A threonine in a surface loop, the middle one of three in a row, marked this site on a DUF4183 domain-containing protein. Around it lay short strands, a helical turn and a pair of tyrosines. The binder was a nanobody of 122 residues, numbered here sequentially along the chain rather than by an antibody scheme. All structures and effects on binding came from computation, not experiment.

Target sequence: MAIIKPFLASRRFAATLSAGTGTGAAFAVAATSFTNDTGAAATAFPSSFAYYNLYINGVLQTGDTSTITTTNVTIPGGDALDGATPILIEFVIT

Starting nanobody: QVQLQESGGGLVQAGGSLRLSCAASGRTSSIANMGWFRQAPGKEREFVAAVDWKSGITYNADSVKGRFTISRDNAKNTVSLQMNSLKPEDTAVYYCAAEEPVRRSGPLFQYWGQGTQVTVSS

Structure prediction before any mutation:
């Protein structure tokens, strides 16, 4: 029997709320508006991950406050926050 | 809930073209994106192209940009992938995939077809 060490990776994407579009329940930030871990503009979010963590102004959000696809994150009500507010999404990959 | 069926694969000479099609059926009203992935033998499955179902905005992997065009037909719940200037490196099983938005937990692209083989000979 071989023992295999767990594999975990983190991929992070950063933007500000000023990059979002829409209002209210439709407020969303496109994946292409984020900067990825290489410092480059992202092209899409990862499609294979265990879970993601959304931080708004450094504060981890509960799962009910956002939804995500490969092309955007939807944050209902994010249009009411200051546009300079930083956001970060961490994908935990196994 | 959502069933995907690919068609249009086959054998083609390098430099040639193929058009793949994918029909979605079932509970399709919550689909956010549909697209294509491919997997060559011994390699990981890779993203090819996707289209946002509501806006029609398209996304392509760098390796196929300029050569492949994804399009949708809302009336028929289908997406198509027009593949031009095909190279032997494009040989793979092509999978149609669809995704609904998720809260917290992955994966994305929760629905998959069975795949269609594309073979590009030199």
């Amino acid at each position: 029997m071989a023992i295999i060490k767990p594999f975990l990776a983190s991929r992070r994407f950063a933007a500000t709320l000023s990059a979002g579009t829409g209002t209210g329940a439709a407020f969303a930030v496109a994946a292409t508006s984020f900067t990825n871990d290489t410092g480059a503009a992202a092209t899409a979010f990862p499609s294979s991950f265990a879970y993601y963590n959304l931080y708004i102004n450094g504060v981890l959000q509960t799962g009910d406050t956002s939804t995500i696809t490969t092309t955007n994150v939807t944050i209902p009500g994010g249009d009411a926050l200051d546009g300079a507010t930083p956001i970060l999404i961490e994908f935990v990959i196994t | 809930q959502v069933q995907l069926q690919e068609s249009g694969g086959g054998l083609v000479q390098a430099g040639g073209s193929l058009r793949l099609s994918c029909a979605a059926s079932g509970r399709t009203s919550s689909i956010a994106n549909m697209g294509w992935f491919r997997q060559a033998p011994g390699k990981e499955r890779e993203f090819v192209a996707a289209v946002d179902w509501k806006s029609g905005i398209t996304y392509n992997a760098d390796s196929v940009k300029g050569r492949f065009t994804i399009s949708r037909d809302n009336a028929k719940n289908t997406v198509s992938l027009q593949m031009n200037s095909l190279k032997p490196e494009d040989t793979a099983v092509y999978y149609c995939a669809a995704e609904e938005p998720v809260r917290r937990s992955g994966p994305l692209f929760q629905y998959w077809g069975q795949g269609t083989q594309v073979t590009v000979s030199s």

In the starting model, the nanobody's CDR3 loop made most of the interface. Its Glu99 and Phe109 met that central threonine, the target's Thr70, while its backbone hydrogen-bonded to the target's Ser47, Ala50, Tyr52 and Ile68. Asn33 in CDR1 and Tyr59 in CDR2 reached the target's Thr71. A script chose each swap and applied it to the reference, meaning the best design up to that point.

The first candidate, E100L in CDR3, was predicted to bind the target far worse. Glu100 had only grazed the target's Ile68, yet with leucine there the nanobody could not be placed reliably. The contacts did not explain so large an effect, and the starting design remained the reference.

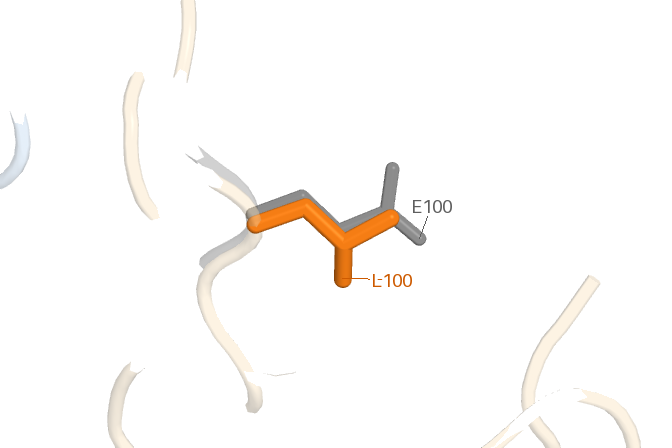
E100L, with no target residue near enough to draw; close-ups show the old side chain in gray, the new one in orange and target residues in blue. Only one of the repeated predictions is pictured each time, with dashes for its possible hydrogen bonds; the text counts only contacts that most of the models share.

With R104E, also in CDR3, the modelled interaction lost strength against the reference. Glutamate kept the main-chain pairing with the target's Tyr52 and the contact with Gly63, but lacked arginine's additional hydrogen bond to the Tyr52 backbone. The binder's Gly106 also lost its bond to the target's Ala50. A shorter, negative side chain cannot donate hydrogen bonds as arginine does, and may have unsettled this stretch of the loop.

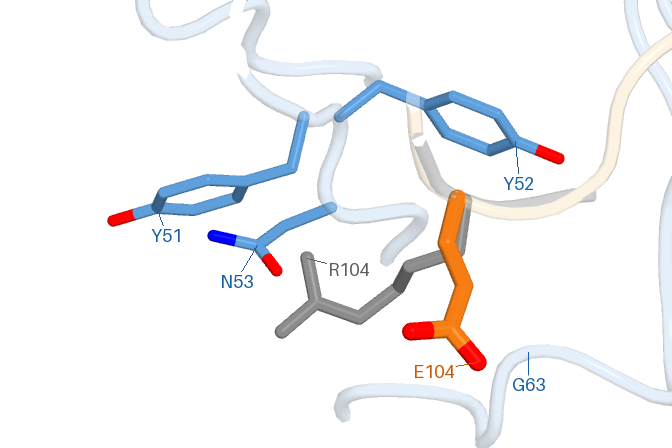
R104E beside the target's Tyr51, Tyr52, Asn53 and Gly63.

With D52E in CDR2, the binder was predicted to hold the target more tightly. Aspartate had scarcely reached the target's Thr71, whereas glutamate hydrogen-bonded to it and packed against it. The extra methylene probably brought the same acidic group within range of the threonine. This candidate became the reference.

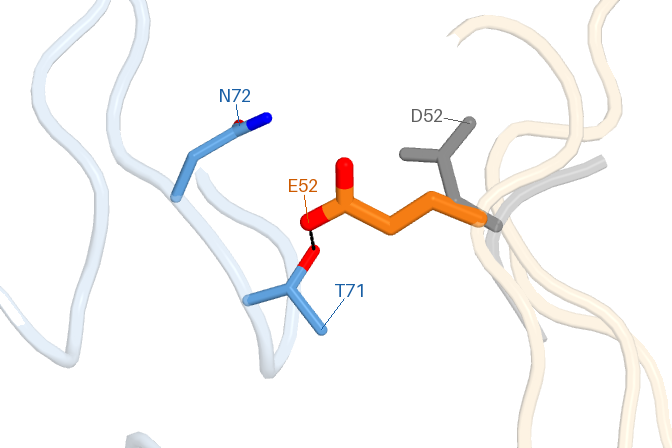
D52E beside the target's Thr71 and Asn72.

For predicted binding, L108I was very harmful. Leucine in this CDR3 position had nestled among the target's Ser47, Phe49, Ile68, Thr69 and Thr70, with a main-chain hydrogen bond to Ser47. The isoleucine candidate had no dependable docked structure. The two residues are equally large and similarly hydrophobic, but isoleucine branches closer to the backbone, which suggested that shape mattered in this hollow.

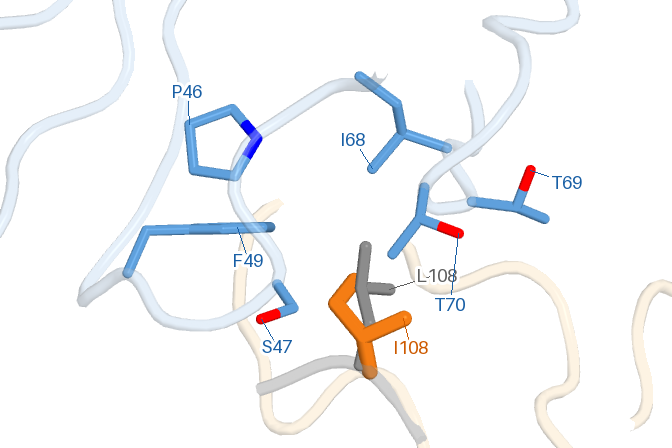
L108I among the target's Pro46, Ser47, Phe49, Ile68, Thr69 and Thr70.

The P101R candidate was expected to bind much worse. Proline, in CDR3, had simply rested on the target's Thr69. Arginine hydrogen-bonded to Thr67, Asn72 and Thr74 and packed along Thr67, Ile68 and Thr69, while the binder's Asn33 gained a bond to Thr69. These added contacts did not account for the result. Possibly the proline ring had held the loop in shape, and a long, flexible side chain could not replace that support.

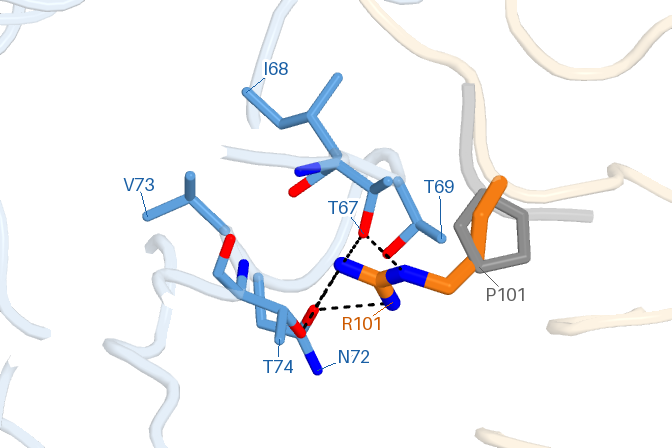
P101R against the target's Thr67, Ile68, Thr69, Asn72 and Thr74.

E99N left the computed interaction far weaker than that of the reference. Glu99 had packed on the target's Thr69 and Thr70 and hydrogen-bonded to both the side chain and backbone of Thr70. With asparagine, the binding position was uncertain. Being shorter and neutral, it may have lacked the reach or the strong acceptor group needed there.

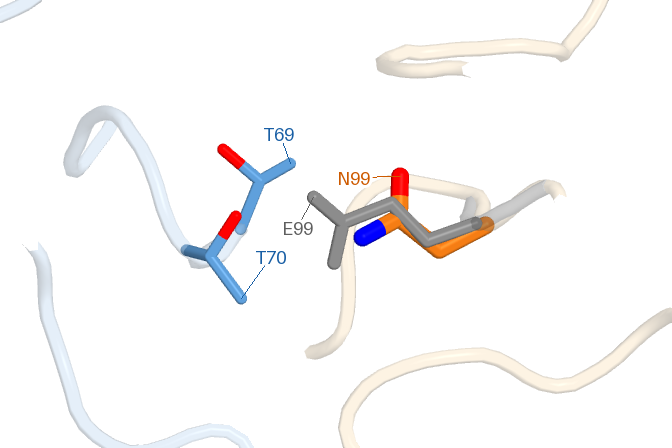
E99N near the target's Thr69 and Thr70, with the candidate laid onto the reference pose.

With G106Q, the binder appeared in the model to bind far less tightly. Gly106 in CDR3 had paired backbone to backbone with the target's Ala50, and the glutamine candidate gave no trustworthy complex. Glycine allows close approach and unusual backbone angles, either of which a side chain could have spoiled.

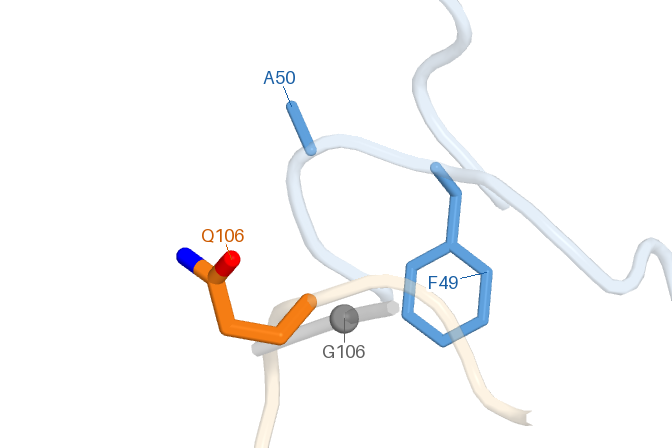
G106Q beside the target's Phe49 and Ala50.

R103L did great harm to predicted binding. Arg103 in CDR3 had lain against the target's Thr67 and hydrogen-bonded to the backbone of Asp64, in the helical turn. No reliable arrangement emerged with leucine. Its side chain is shorter and cannot donate a hydrogen bond, so it probably could not tether the loop to that turn.

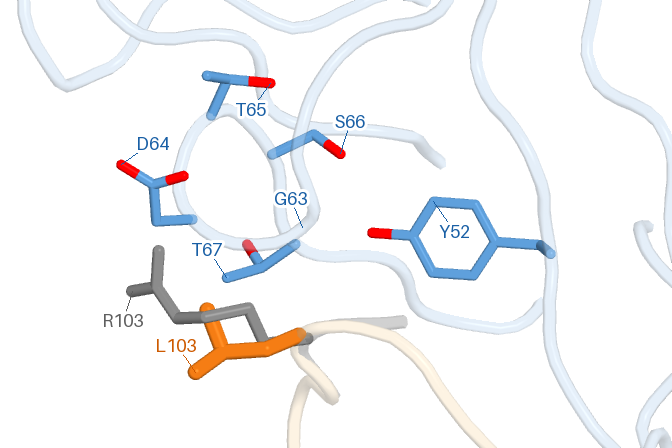
R103L near the target's Tyr52 and the stretch from Gly63 to Thr67.

The E52K candidate was predicted to be a far worse binder. The reference's Glu52 had both touched and hydrogen-bonded to the target's Thr71, but with lysine the nanobody's placement was doubtful. Lysine is longer and reverses the charge shared by aspartate and glutamate, so length alone seemed not to be what this position needed.

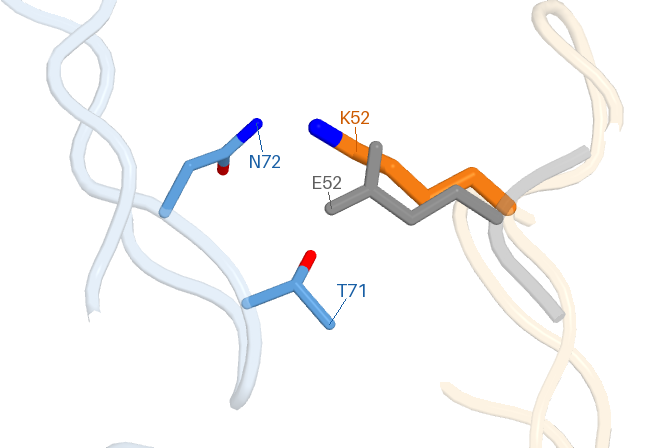
E52K beside the target's Thr71 and Asn72.

With R104F, the modelled interaction gained strength over the reference. Arginine had by then been packing on the target's Tyr51 and Gly63. Phenylalanine gave up Gly63 and packed on both Tyr51 and Tyr52, while the binder's backbone stayed hydrogen-bonded to Tyr52. An aromatic ring plausibly suited the two tyrosines, and a positive charge was evidently dispensable. The swap joined D52E in the new reference.

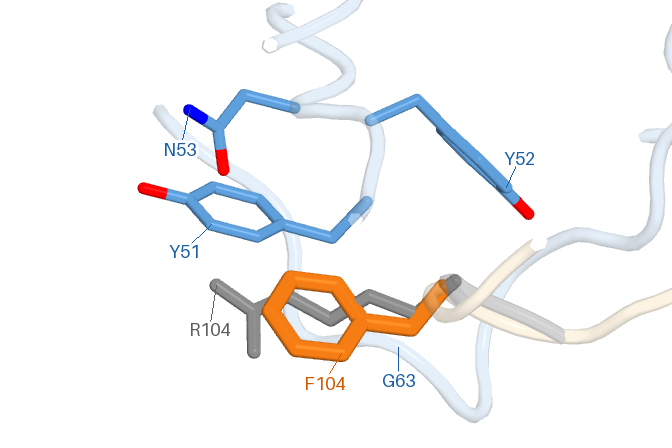
R104F beside the target's Tyr51, Tyr52, Asn53 and Gly63.

With G106N, the binder was computed to grip the target much less tightly. In place of glycine's main-chain bond to the target's Ala50, there was no dependable pose to inspect. Asparagine is smaller than glutamine and often stands in for glycine in turns, so the result hinted at a lack of room for a side chain.

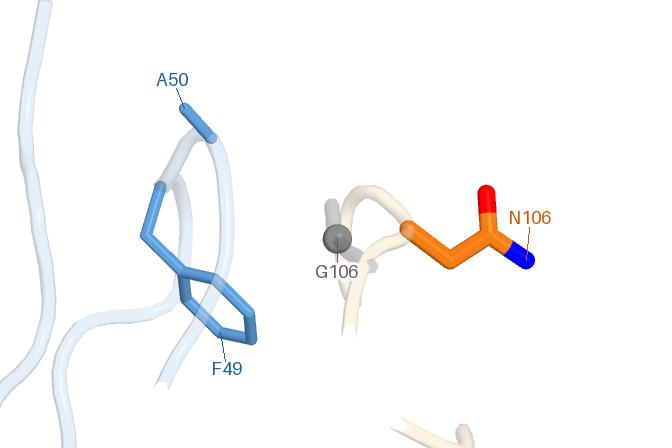
G106N beside the target's Phe49 and Ala50.

For modelled binding, F104W was a large setback. Tryptophan retained the main-chain pairing with the target's Tyr52, but lost the additional backbone bond and the packing on both tyrosines, touching Gly63 instead. The double ring was probably too bulky to sit where phenylalanine had. Being aromatic was apparently not enough.

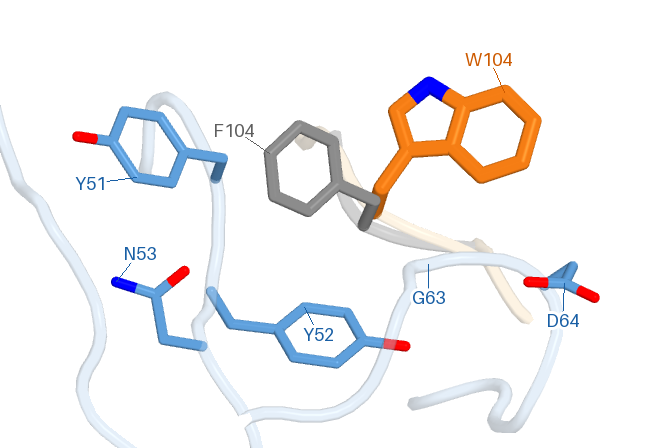
F104W near the target's Tyr51, Tyr52, Asn53, Gly63 and Asp64.

The E99S candidate was expected to bind the target far worse. Glutamate's hold on the target's Thr69 and Thr70 gave way to a complex that could not be modelled with confidence. Serine can form hydrogen bonds, but like asparagine it is short and uncharged, and either difference could have been responsible.

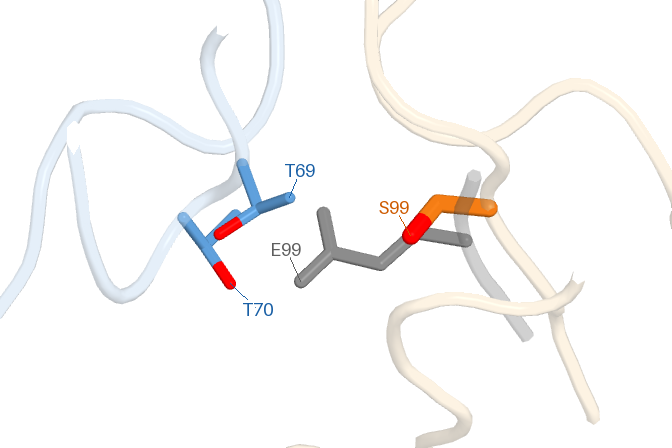
E99S near the target's Thr69 and Thr70.

E52K came up again, now alongside Phe104, and the predicted interaction fell far below that of the reference. As before, replacing the glutamate bonded to the target's Thr71 left the docking unresolved. The aromatic packing available elsewhere did not seem to compensate for a lysine in CDR2.

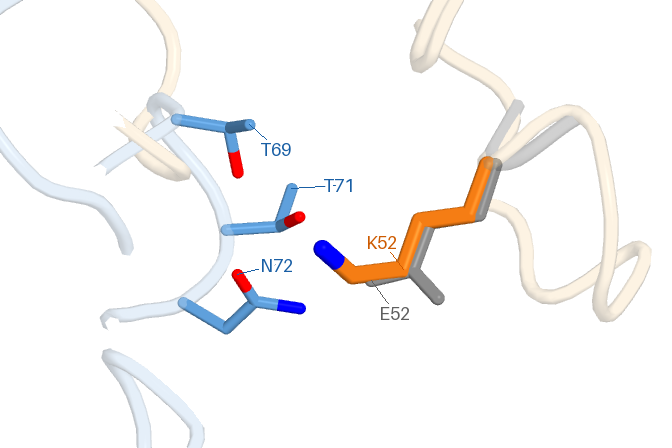
E52K near the target's Thr69, Thr71 and Asn72, with the candidate laid onto the reference pose.

With E99Q, the binder was predicted to attach far less tightly. Glutamine has nearly the length and shape of the glutamate that had bonded to the target's Thr70, yet it too gave no convincing placement. Taken with asparagine and serine, this pointed to the carboxylate itself, a strong acceptor for hydroxyl and backbone NH groups, rather than reach alone.

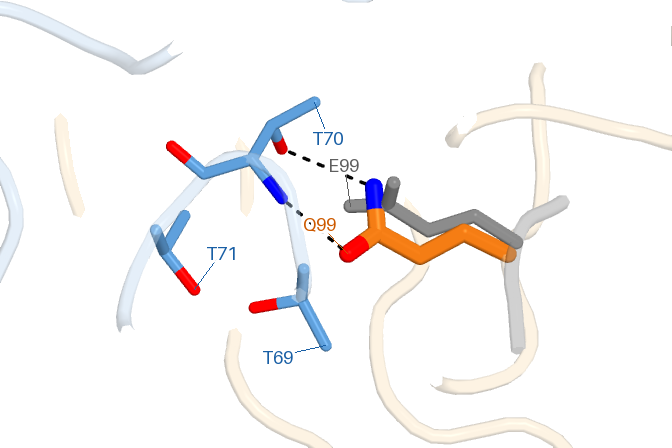
E99Q near the target's Thr69, Thr70 and Thr71.

G106P was severely detrimental to computed binding. The glycine that had paired with the target's Ala50 became a rigid residue with no backbone NH, and the bound structure was again uncertain. All three replacements added bulk and restricted the backbone, so space, flexibility or both could have been the requirement.

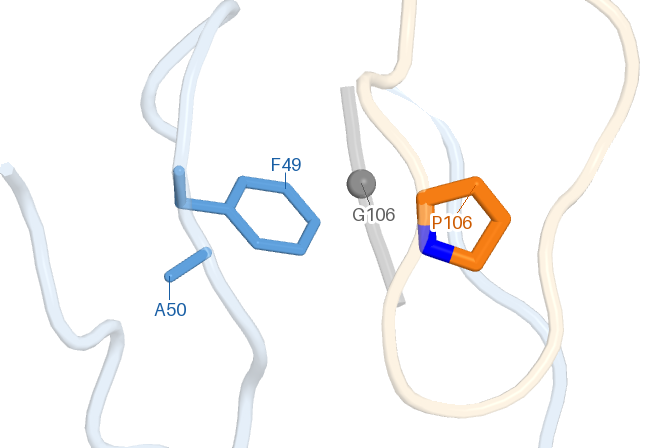
G106P beside the target's Phe49 and Ala50.

The N33Q candidate, changed in CDR1, was predicted to bind much worse. Asparagine had hydrogen-bonded to the target's Thr71, whereas glutamine bonded to Thr70, and the binder's Glu52 stopped packing on Thr71. The longer amide seemed to overshoot its partner and disturb a neighbor in doing so.

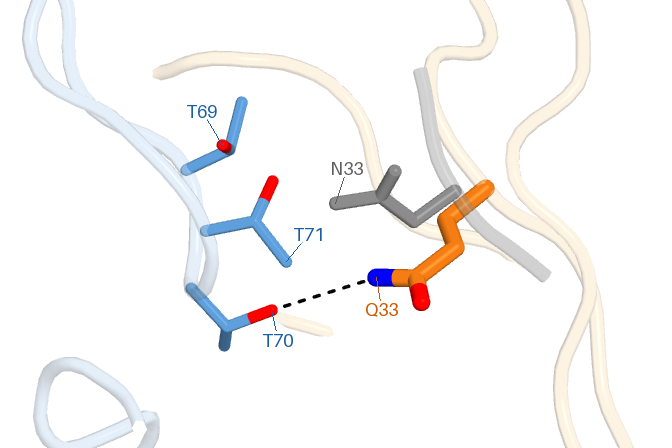
N33Q beside the target's Thr69, Thr70 and Thr71.

With F109Y in CDR3, the computed interaction grew stronger than that of the reference. Both rings packed on the target's Thr70, and tyrosine made no new hydrogen bond to the target. Its hydroxyl may have suited the polar surroundings, but the contacts did not explain the gain. The swap was kept.

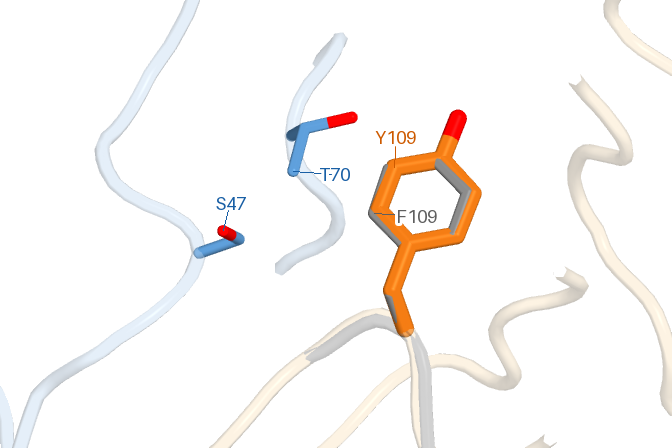
F109Y near the target's Ser47 and Thr70.

The best design overall carried D52E, R104F and F109Y. It had a confidently modelled interface and was predicted to bind far better than the starting nanobody.

Final nanobody: QVQLQESGGGLVQAGGSLRLSCAASGRTSSIANMGWFRQAPGKEREFVAAVEWKSGITYNADSVKGRFTISRDNAKNTVSLQMNSLKPEDTAVYYCAAEEPVRFSGPLYQYWGQGTQVTVSS

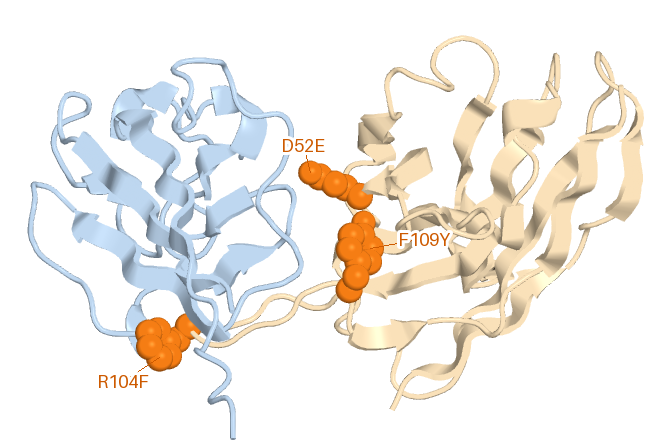
The final complex, with the target in pale blue, the binder in pale orange and the side chains that differ from the start as orange spheres.

The predictions favored a binder that met the target's threonine run with polar groups of the right length: Glu99 at Thr70, and Asn33 and Glu52 at Thr71. Close packing came from the binder's Leu108 in the hollow by the target's Phe49 and Ile68, Phe104 on the tyrosine pair and Tyr109 on Thr70. Within CDR3, the models also preferred Glu100, a proline at 101, an arginine at 103 reaching the target's Asp64 backbone, and a glycine at 106 lying against its Ala50. The binder's Tyr59 and Val102 made contacts too, but were never varied.

The predictions argued against neutralizing binder position 99, putting lysine at 52 or leucine at 100 or 103, lengthening 33, and replacing Pro101 with arginine. They likewise disfavored glutamate or tryptophan at 104, isoleucine at 108 and every side chain tried at 106. On this site, the modelled gains went with a precise fit, and neither extra contacts nor chemical similarity guaranteed one.